Target, a lipoate--protein ligase from Thermoprotei (possibly a single domain of it): MLRKFVFKAKKGLIRVKVDANGTIHEIQITGDFFIYPEEALPLLEKKLIGTPYEKEEVKRAISSFVRENNVQMPFVTEEDFVRAIMGES

Starting antibody Fv: VH: QVQLQESGPGLVKPSETLSLTCTVSGFSITSSANHWVRQAPGKGLEWLGVIMPEGITVYNTPFTSRLTISVDTSKNQFSLKLSSVTAADTAVYYCARVNSRSQYHWGQGTLVTVSS VL: EIVLTQSPDFQSVTPKEKVTITCRASQSVGLMLHWYQQKPDQSPKLLIKHIDELESGIPSRFSGSGSGTDFTLTINSLEAEDAATYYCQQSRQKPLTFGQGTKLEIK

The two are predicted to dock like this:
Amino acid sequence: MLRKFVFKAKKGLIRVKVDANGTIHEIQITGDFFIYPEEALPLLEKKLIGTPYEKEEVKRAISSFVRENNVQMPFVTEEDFVRAIMGES
Amino acid sequence: QVQLQESGPGLVKPSETLSLTCTVSGFSITSSANHWVRQAPGKGLEWLGVIMPEGITVYNTPFTSRLTISVDTSKNQFSLKLSSVTAADTAVYYCARVNSRSQYHWGQGTLVTVSS
Amino acid sequence: EIVLTQSPDFQSVTPKEKVTITCRASQSVGLMLHWYQQKPDQSPKLLIKHIDELESGIPSRFSGSGSGTDFTLTINSLEAEDAATYYCQQSRQKPLTFGQGTKLEIK
């Protein structure tokens, strides 16, 4: 099922296009935010493929990715991404 | 397409400031992280530093007191200044960029010789 | 600072043979391990990014593998134009660092 969300973080906007049927089959994350290393975002999208489309599983996948790759996100948080992906306002 | 081109003096006297400019085309310098890397003759690659889209700079530890990386967005250029140079700073200097889509591009490099 | 140590420093190889170059990191680099080829008087050319992602336009005889701290670049059937120096590079943390290089020559 294809879903499109826009999440307004404190200092940025996160747009998500997610196609999930129990698990995430496709996901595209775009928006008005900074993320480092510079290539982290497409790698995060790949990590999320096959993840169960459930808040705690998405949270675990994002947290693991951020820690493993020393990801820095000025002005947005891991929770902001989780909420954006799950469609929470 | 995407191109990066280093320019600047090929010869710099000891104790003076080495100054280089990277002119880019095919992308905006505000859409990528913009790096300087050098290679002394016959040696390996050495990362000098980066300027990020939001303007934050990070320099390699040995260069923190001598290195400045800056941007001129109106000219789509970013620059390197390395003060107080010695013969050890003789190298080919490369500019390079990587964006959030993992696209990598390098300039052709320019040799800078530090000599009296 | 993350130190990358390549092995071997130098290798003389015969065309059509399989070549393996290793890169060991002093601490985990996650996915942020890349491979470059550099020919004399040329800029470095990205071959493989993120351990195993082949860059566009790079021949399929090149591949990368590994995880954590141990990584390998493989050339499955060496061609004469593959004579060059190869570097691994990490981007997990600043300063970005390169391995010392592996020079391949044709016998």
């Amino acid at each position: 099922m294809l879903r499109k969300f826009v999440f307004k973080a404190k200092k940025g906007l996160i747009r998500v296009k997610v196609d999930a049927n129990g698990t995430i089959h496709e996901i595209q994350i775009t928006g008005d935010f900074f993320i480092y290393p510079e290539e982290a975002l497409p790698l995060l999208e790949k990590k999320l493929i096959g993840t169960p489309y459930e808040k705690e599983e998405v949270k675990r996948a994002i947290s693991s990715f951020v820690r493993e790759n020393n990801v820095q996100m000025p002005f947005v948080t891991e929770e902001d991404f989780v909420r954006a992906i799950m469609g929470e306002s | 397409q995407v191109q990066l081109q280093e320019s600047g003096p090929g010869l710099v006297k000891p104790s003076e400031t080495l100054s280089l400019t990277c002119t880019v085309s095919g992308f905006s310098i505000t859409s990528s992280a913009n790096h300087w890397v050098r290679q002394a003759p016959g040696k390996g690659l050495e990362w000098l530093g980066v300027i990020m889209p939001e303007g934050i700079t990070v320099y390699n530890t040995p260069f923190t007191s001598r290195l400045t990386i800056s941007v001129d967005t109106s000219k789509n250029q970013f620059s390197l200044k390395l003060s107080s140079v010695t013969a050890a700073d003789t190298a080919v200097y490369y500019c390079a960029r990587v964006n959030s889509r993992s696209q990598y591009h390098w300039g052709q490099g320019t040799l800078v010789t530090v000599s009296s | 600072e993350i130190v990358l140590t390549q092995s071997p420093d130098f290798q003389s190889v015969t065309p059509k043979e399989k070549v393996t170059i290793t890169c060991r990191a002093s601490q985990s680099v996650g996915l942020m391990l890349h491979w470059y080829q550099q020919k004399p008087d040329q800029s470095p050319k990205l071959l493989i990014k993120h351990i195993d992602e082949l860059e566009s336009g790079i021949p399929s005889r090149f591949s990368g593998s590994g995880s954590g701290t141990d990584f390998t670049l493989t050339i499955n059937s060496l061609e004469a134009e593959d004579a060059a120096t190869y570097y691994c590079q990490q981007s997990r943390q600043k300063p970005l660092t390169f391995g010392q290089g592996t020079k391949l020559e044709i016998k």

The site combined a target loop bearing Phe34 and Tyr36, a helical stretch beginning with the acidic pair Glu38 and Glu39, and a polar segment from Arg67 to Asn70. Target residues carry no prefix here, while H: and L: mark the antibody's heavy and light chains, each numbered sequentially.

In the starting model, CDR-H2 lay against the two aromatic rings. H:Ala33 and H:Val98 touched Glu38, and H:Tyr104 and L:Ser91 hydrogen-bonded to Glu39. The light chain also covered Leu43, paired L:Glu53 with Lys46, and reached the polar segment through CDR-L1 and CDR-L3.

All structures and changes in binding described here were predicted by computer, not measured at the bench. Each variant was made from, and compared with, the best design so far, called the template.

## Variant 1

H:A33Y/H:N99D ranked far worse than the starting design. H:Ala33 had rested against Glu38, while H:Asn99 only grazed Glu38 and Glu39. The variant could not be placed reliably on the target, so its contacts are unknown. A tyrosine may have been too large for the alanine's space, and an aspartate may have been repelled by the glutamates.

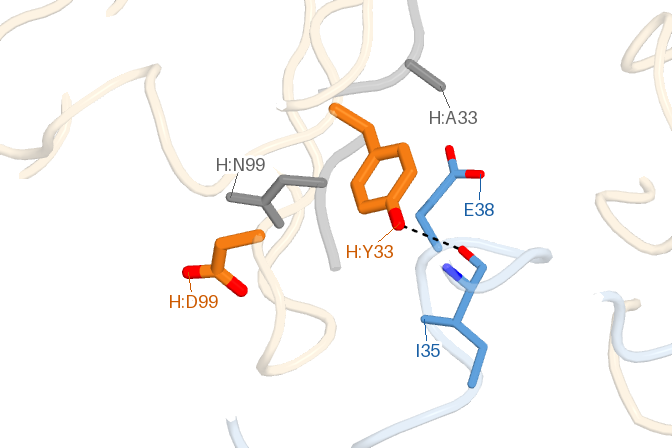
H:A33Y/H:N99D near Ile35 and Glu38, with old side chains in gray, new ones in orange and target residues in blue. Here and below, any dashes link polar atoms that lie close in one sampled model; a bond that most other predictions lack is treated as absent in the text.

## Variant 2

H:S100K/H:S102A was strongly favored by the calculation. Both serines had made only glancing contact with the target helix. H:Lys100 now hydrogen-bonded to the backbone of Gly31 and Phe33 and lay along Ile35 and Leu41, while H:Ala102 settled against Glu39 and Pro42. Lysine suits such a site because its methylene groups can cover nonpolar residues while its amino group donates hydrogen bonds to backbone carbonyls. Although their shares of the gain could not be separated, both substitutions entered the template.

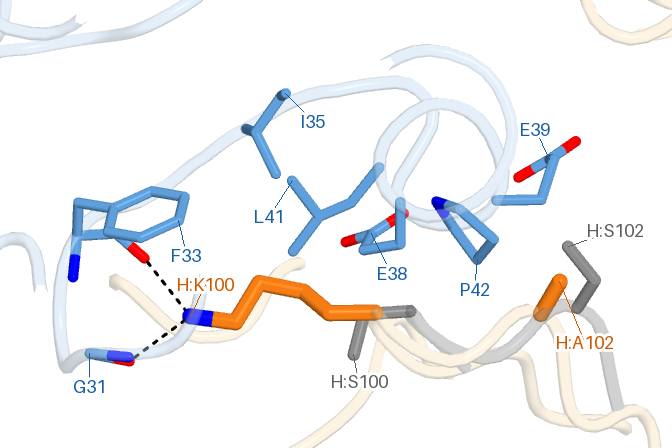
H:S100K/H:S102A with Gly31, Phe33, Ile35, Glu39, Leu41 and Pro42 of the target.

## Variant 3

With H:N99Y/H:A102Y, the modelled interface deteriorated sharply. H:Asn99 had sat at the edge of the acidic pair, and H:Ala102 directly against Glu39 and Pro42. No dependable arrangement of the complex emerged, perhaps because two added rings left CDR-H3 unable to fit against the helix. The template was retained.

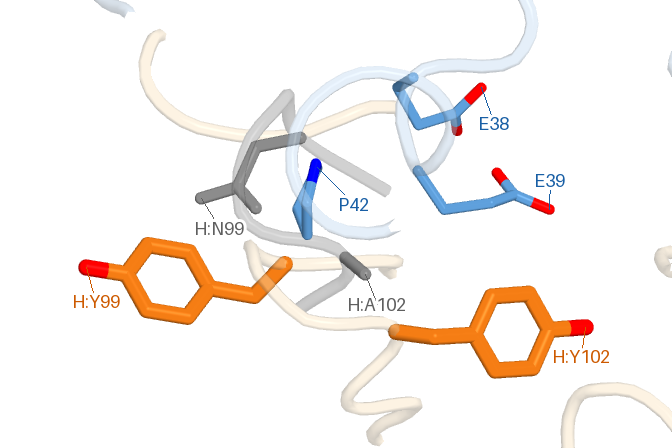
H:N99Y/H:A102Y beside the target's Glu38, Glu39 and Pro42.

## Variant 4

H:E54D/L:Q93N ranked better and became the template. Each substitution removed one methylene group while preserving the functional group. H:Asp54 kept the glutamate's contacts with Phe34 and Tyr36, including hydrogen bonding to Tyr36. L:Asn93 formed a hydrogen bond to Asn70, which the glutamine had scarcely touched, although H:Tyr104 lost its packing against Glu39. Shorter side chains have less freedom to lose on binding, which may have helped at either position.

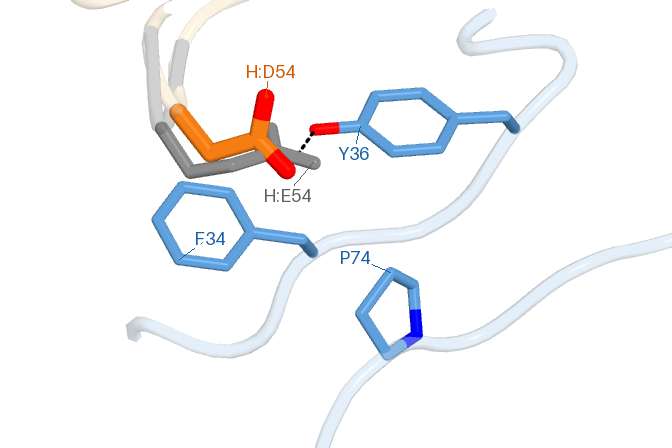
H:E54D with Phe34, Tyr36 and Pro74 of the target.

## Variant 5

H:K100S/L:M32F was computed to be highly unfavorable. The model gave no trustworthy placement, leaving only the old contacts as a guide. Serine was presumably too short to reach the Gly31 and Phe33 backbone as H:Lys100 had. In addition, a rigid ring may have fitted poorly where the flexible L:Met32 had lain among Pro37, Glu39, Ala40, Leu43 and Asn69.

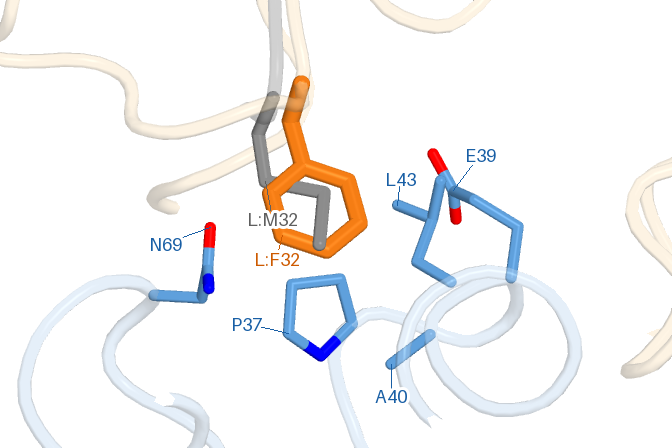
L:M32F among target residues Pro37, Glu39, Ala40, Leu43 and Asn69.

## Variant 6

L:L31S/L:R92G left the ranking essentially unchanged and was not carried forward. L:Ser31 gave up the leucine's contact with Leu43. L:Gly92 lost the arginine's hydrogen bonds to the Arg67 and Glu68 backbone, along with its packing against Asn69 and Asn70. Both positions kept their own main-chain hydrogen bonds, to Asn69 and Asn70 respectively. Either the side chains contributed little, or new contacts elsewhere with Glu38 and Glu39 compensated.

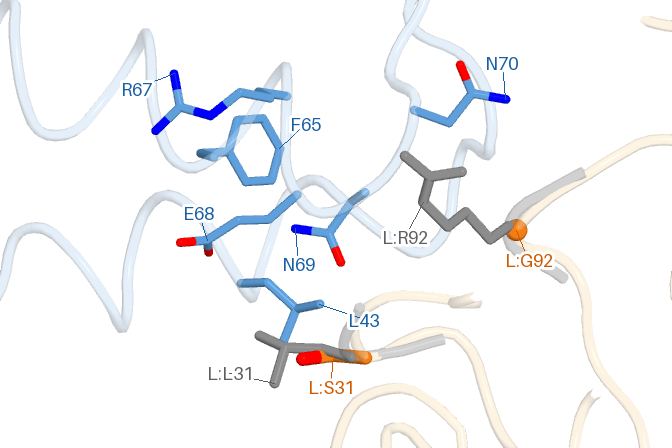
L:L31S/L:R92G with the target's Leu43 and Arg67 through Asn70.

## Variant 7

The calculation strongly disfavored H:D54E/L:M32N. H:Glu54 made the same kinds of contact with Phe34 and Tyr36 as the aspartate. L:Asn32 gained a hydrogen bond to Asn69 but lost all of the methionine's packing, including that against Pro37, Ala40 and Leu43. A polar contact was probably a poor exchange for this nonpolar cover, though the longer acid may also have carried a cost.

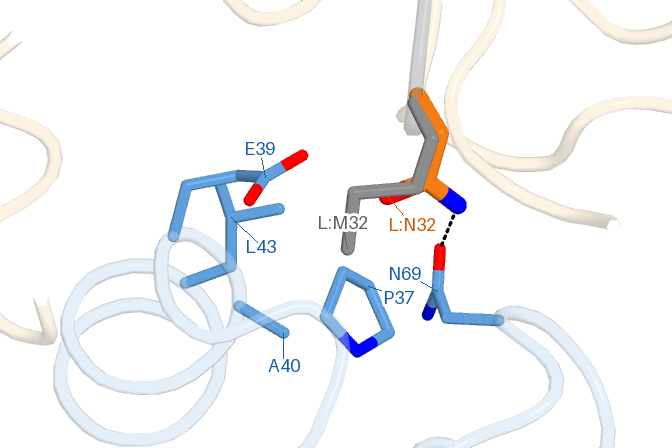
L:M32N with Pro37, Ala40, Leu43 and Asn69 of the target.

## Variant 8

H:M52R/H:K100I ranked worse than the template. H:Arg52 lay against Tyr36 as the methionine had. H:Ile100 preserved the contacts with Ile35 and Leu41, but its hydrocarbon side chain could not hydrogen-bond to Gly31 or Phe33. This suggested that nonpolar contact supplied only part of the lysine's value, although the new charge in CDR-H2 was not tested separately.

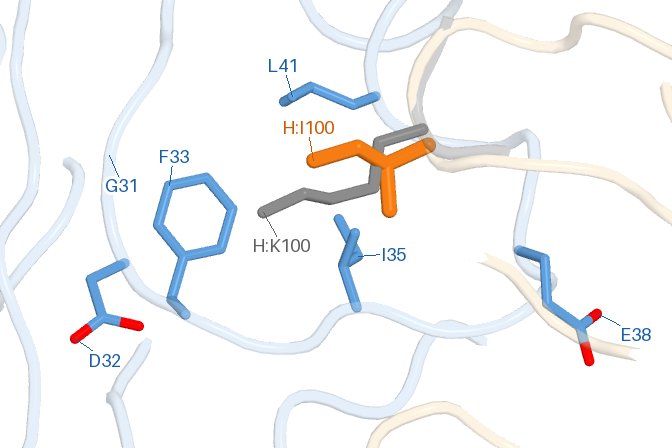
H:K100I near the target's Gly31, Phe33, Ile35 and Leu41.

## Variant 9

The modelled interface deteriorated greatly with H:A33N/H:N99H. H:Asn33 added a hydrogen bond to Glu38, as did the nearby H:His35, while H:His99 remained on the fringe of the site. Meanwhile, H:Pro53 and H:Asp54 lost their packing against Tyr36. One interpretation is that the heavy-chain loops shifted, and that the new hydrogen bonds could not repay the loss at the aromatic ring.

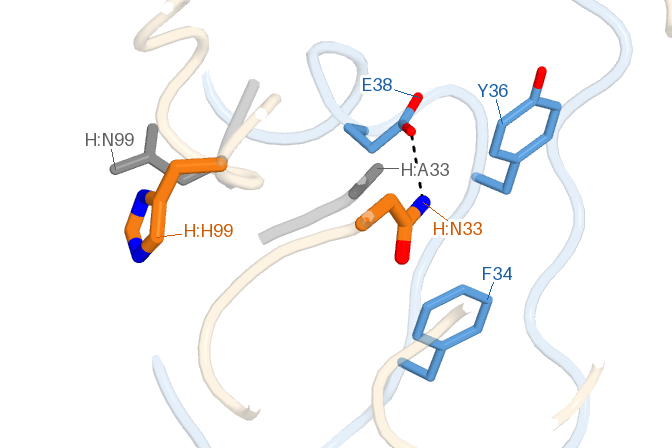
H:A33N/H:N99H with target residues Phe34, Tyr36 and Glu38.

## Variant 10

H:A102I/L:H34R was computed to be very unfavorable. H:Ile102 touched Pro42 as well as Glu39, and L:Arg34 formed a salt bridge with Glu39, which the histidine had hardly reached. However, H:Lys100 lost contact with Leu41. The larger side chains may have displaced CDR-H3, outweighing any benefit from the new charge pair.

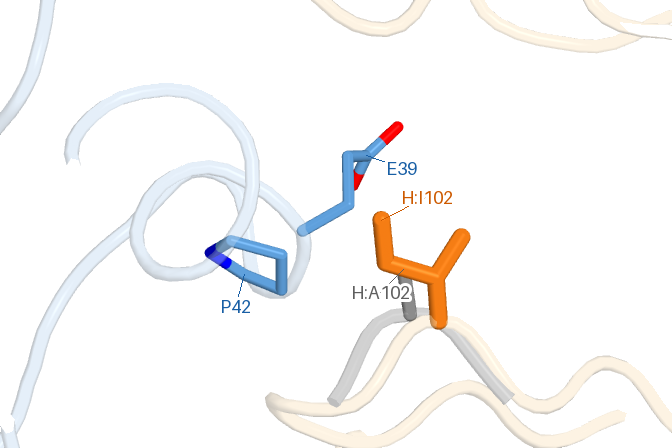
H:A102I beside Glu39 and Pro42 of the target.

## Variant 11

H:V98I/H:K100M was disfavored by the calculation. H:Ile98 touched Glu38, whereas the template's valine had touched Glu39. H:Met100 lay against Phe33 and Ile35, without the lysine's hydrogen bonds or its contact with Leu41. Methionine resembles lysine in shape but lacks the amino group, so the result was consistent with a role for that charged tip.

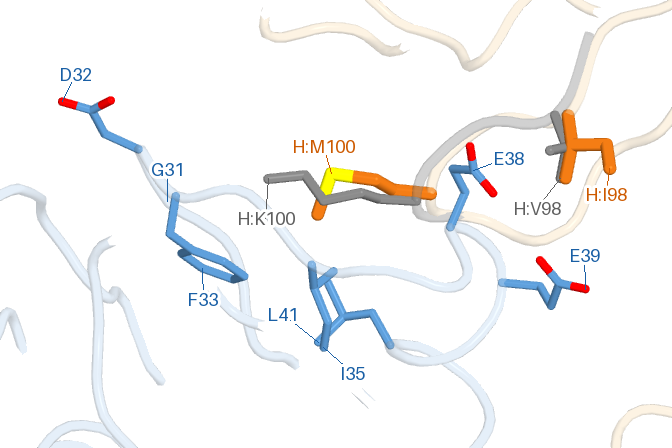
H:V98I/H:K100M with the target's Gly31, Phe33, Ile35, Glu38, Glu39 and Leu41.

## Variant 12

The pair H:A102K/L:H34N ranked worse. H:Lys102 extended beyond Glu39 to Pro42 and Leu43, while L:Asn34 lost even the histidine's marginal contact. Nearby, H:Lys100 lost its hydrogen bond to Gly31 and its contact with Leu41, and the salt bridge between H:Arg101 and Glu45 disappeared. Wider contact at one position seemed to come at the expense of its neighbors.

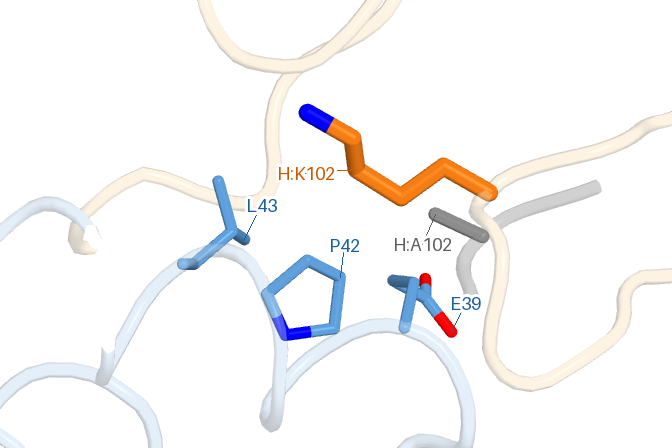
H:A102K with Glu39, Pro42 and Leu43 of the target.

## Variant 13

H:D54E/H:K100I made the modelled interface deteriorate markedly. As in variant 8, H:Ile100 covered Ile35 and Leu41 without bonding to the target backbone. H:Glu54 retained the contacts with Phe34 and Tyr36. The larger decline here hinted at a preference for H:Asp54, but the contacts did not explain it, and the two variants also differed at H:52.

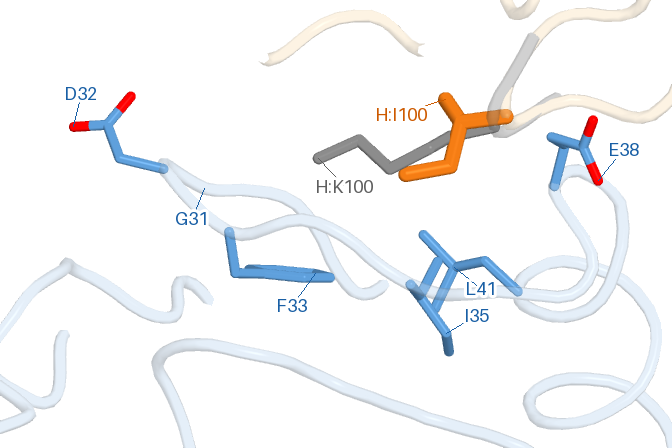
H:K100I among target residues Gly31, Phe33, Ile35 and Leu41.

## Variant 14

H:A33S/L:S91K ranked about level with the template, which was kept. H:Ser33 replaced the alanine's packing against Glu38 with a hydrogen bond. L:Lys91 lay against Glu39 and formed a salt bridge where the serine had made a hydrogen bond. Polar groups must shed water to pair, and that cost may have cancelled the expected benefit.

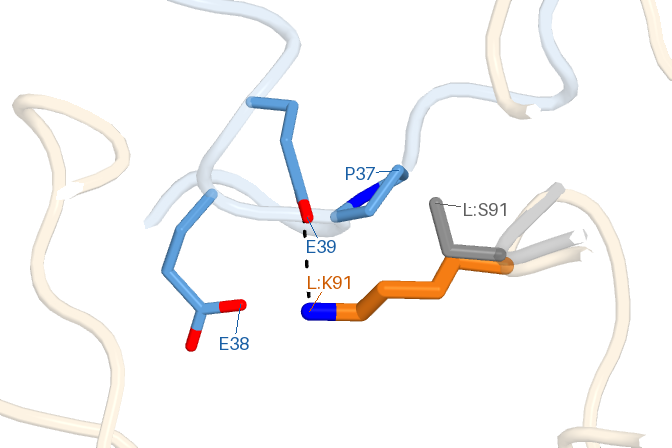
L:S91K near the target's Pro37, Glu38 and Glu39.

## Variant 15

H:N99Y/L:L31F was heavily disfavored by the calculation. L:Leu31 had touched Leu43 and bonded through its main chain to Asn69, but the new complex was too uncertain for contacts to be assigned. As with the earlier replacements of H:Asn99, the decline seemed out of proportion to that residue's slight contact with the target. The asparagine may support the shape of CDR-H3, although it was never changed alone.

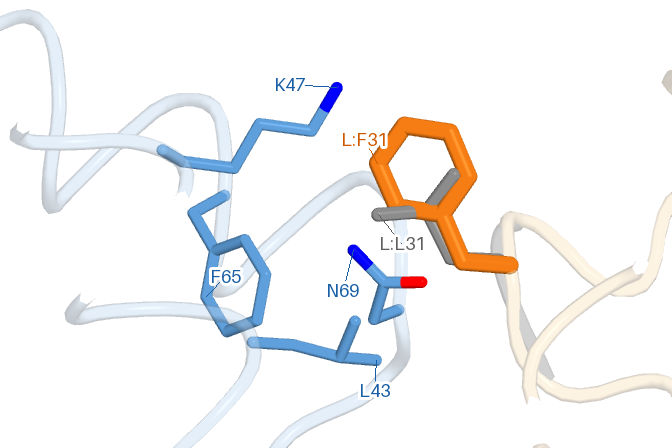
L:L31F with Leu43, Lys47, Phe65 and Asn69 of the target.

## Variant 16

L:G30E/L:H50Y ranked much worse. L:Gly30 had skirted Glu68 and Asn69, and L:His50 had rested on Glu39 and Leu43. With no reliable geometry for the variant, the cause remained open. The new glutamate could have been repelled by Glu68 or strained a loop that needed glycine, and the tyrosine could have crowded the helix.

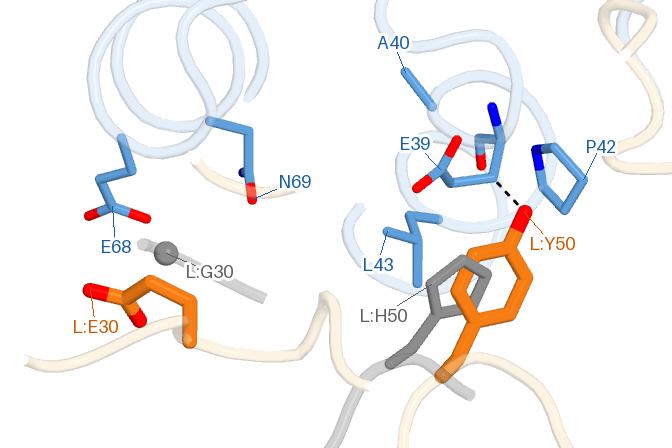
L:G30E/L:H50Y with the target's Glu39, Leu43, Glu68 and Asn69.

## Variant 17

With H:M52L/L:M32L, the modelled interface improved, and both substitutions joined the template. H:Leu52 kept the contact with Tyr36. L:Leu32 retained Pro37 and Asn69 but no longer reached Glu39, Ala40 or Leu43. Elsewhere, H:Lys100 gained contact with Glu38, and L:His50 hydrogen-bonded to the Glu39 backbone. Leucine is nonpolar like methionine but shorter and less flexible, and may have let the surrounding loops seat better.

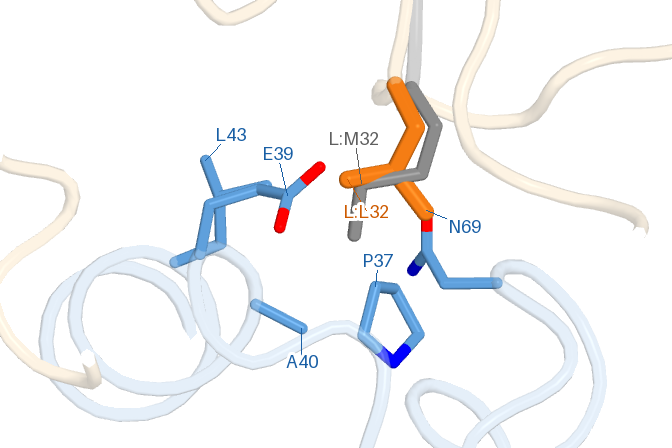
L:M32L among target residues Pro37, Glu39, Ala40, Leu43 and Asn69.

## Variant 18

H:K100R/L:L32F was computed to be strongly unfavorable. H:Arg100 preserved the hydrogen bonds to Gly31 and Phe33 and the contacts with Ile35 and Leu41, exchanging packing against Glu38 for Phe33. L:Phe32 spread onto Glu39, Ala40 and Leu43. However, hydrogen bonds involving backbone atoms were lost between H:Asp54 and Tyr36, L:His50 and Glu39, and L:Arg92 and Asn70. Such scattered losses suggested that extra bulk at one or both positions had shifted the whole Fv.

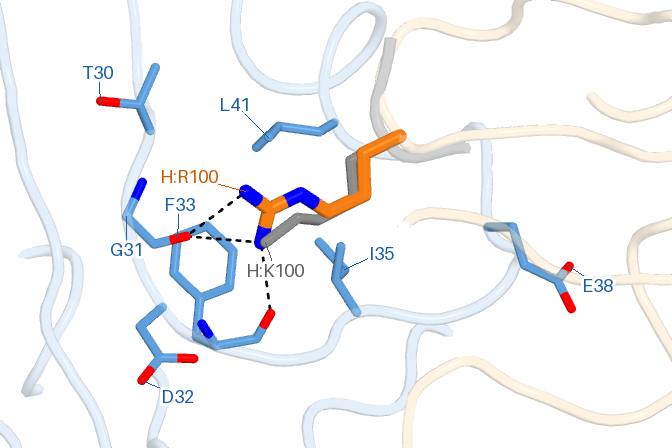
H:K100R with Gly31, Phe33, Ile35, Glu38 and Leu41 of the target.

## The resulting design

Variant 17 was the best design overall, ranking far better than the start and giving a confidently predicted interface. It carried H:M52L/H:E54D/H:S100K/H:S102A and L:M32L/L:Q93N.

Final Fv: VH: QVQLQESGPGLVKPSETLSLTCTVSGFSITSSANHWVRQAPGKGLEWLGVILPDGITVYNTPFTSRLTISVDTSKNQFSLKLSSVTAADTAVYYCARVNKRAQYHWGQGTLVTVSS VL: EIVLTQSPDFQSVTPKEKVTITCRASQSVGLLLHWYQQKPDQSPKLLIKHIDELESGIPSRFSGSGSGTDFTLTINSLEAEDAATYYCQQSRNKPLTFGQGTKLEIK

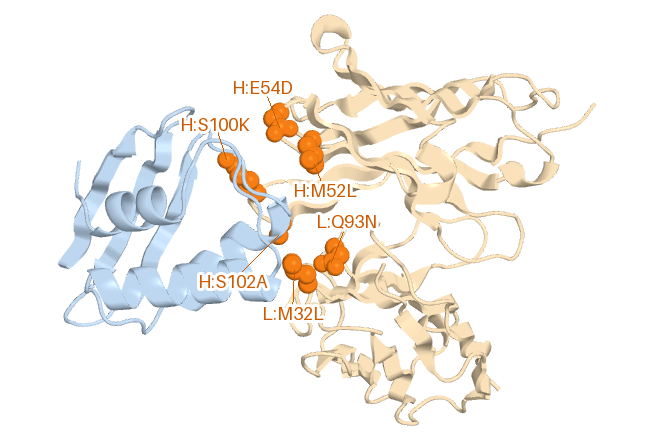
The whole final complex, with the target in pale blue, the binder in pale orange and side chains that differ from the start as orange spheres.

## What the target wants from a binder

Because substitutions always came in pairs, preferences at single positions remain inferences. At the center of the site, the predictions favored lysine at H:100, long enough to cross Ile35 and Leu41 and donate hydrogen bonds to the Gly31 and Phe33 backbone. Variants with serine, isoleucine, methionine or arginine there all ranked lower. Beside it, the favored CDR-H3 kept H:Asn99, paired H:Arg101 with Glu45, and placed a small alanine at H:102 against Glu39.

On the flanks, the predictions favored compact side chains: leucine at H:52 and aspartate at H:54 against the aromatic patch, leucine at L:32 against Pro37 and Asn69, and asparagine at L:93 to bond with Asn70. They tolerated smaller residues at L:31 and L:92, where the main-chain hydrogen bonds survived.

The predictions argued against replacing H:Asn99, enlarging H:Ala102, or putting phenylalanine or asparagine at L:32. Variants whose new side chains hydrogen-bonded or formed salt bridges to Glu38 or Glu39 never ranked better. What the predictions favored was one long side chain reaching the target's loop backbone, surrounded by residues small enough to leave the other contacts in place.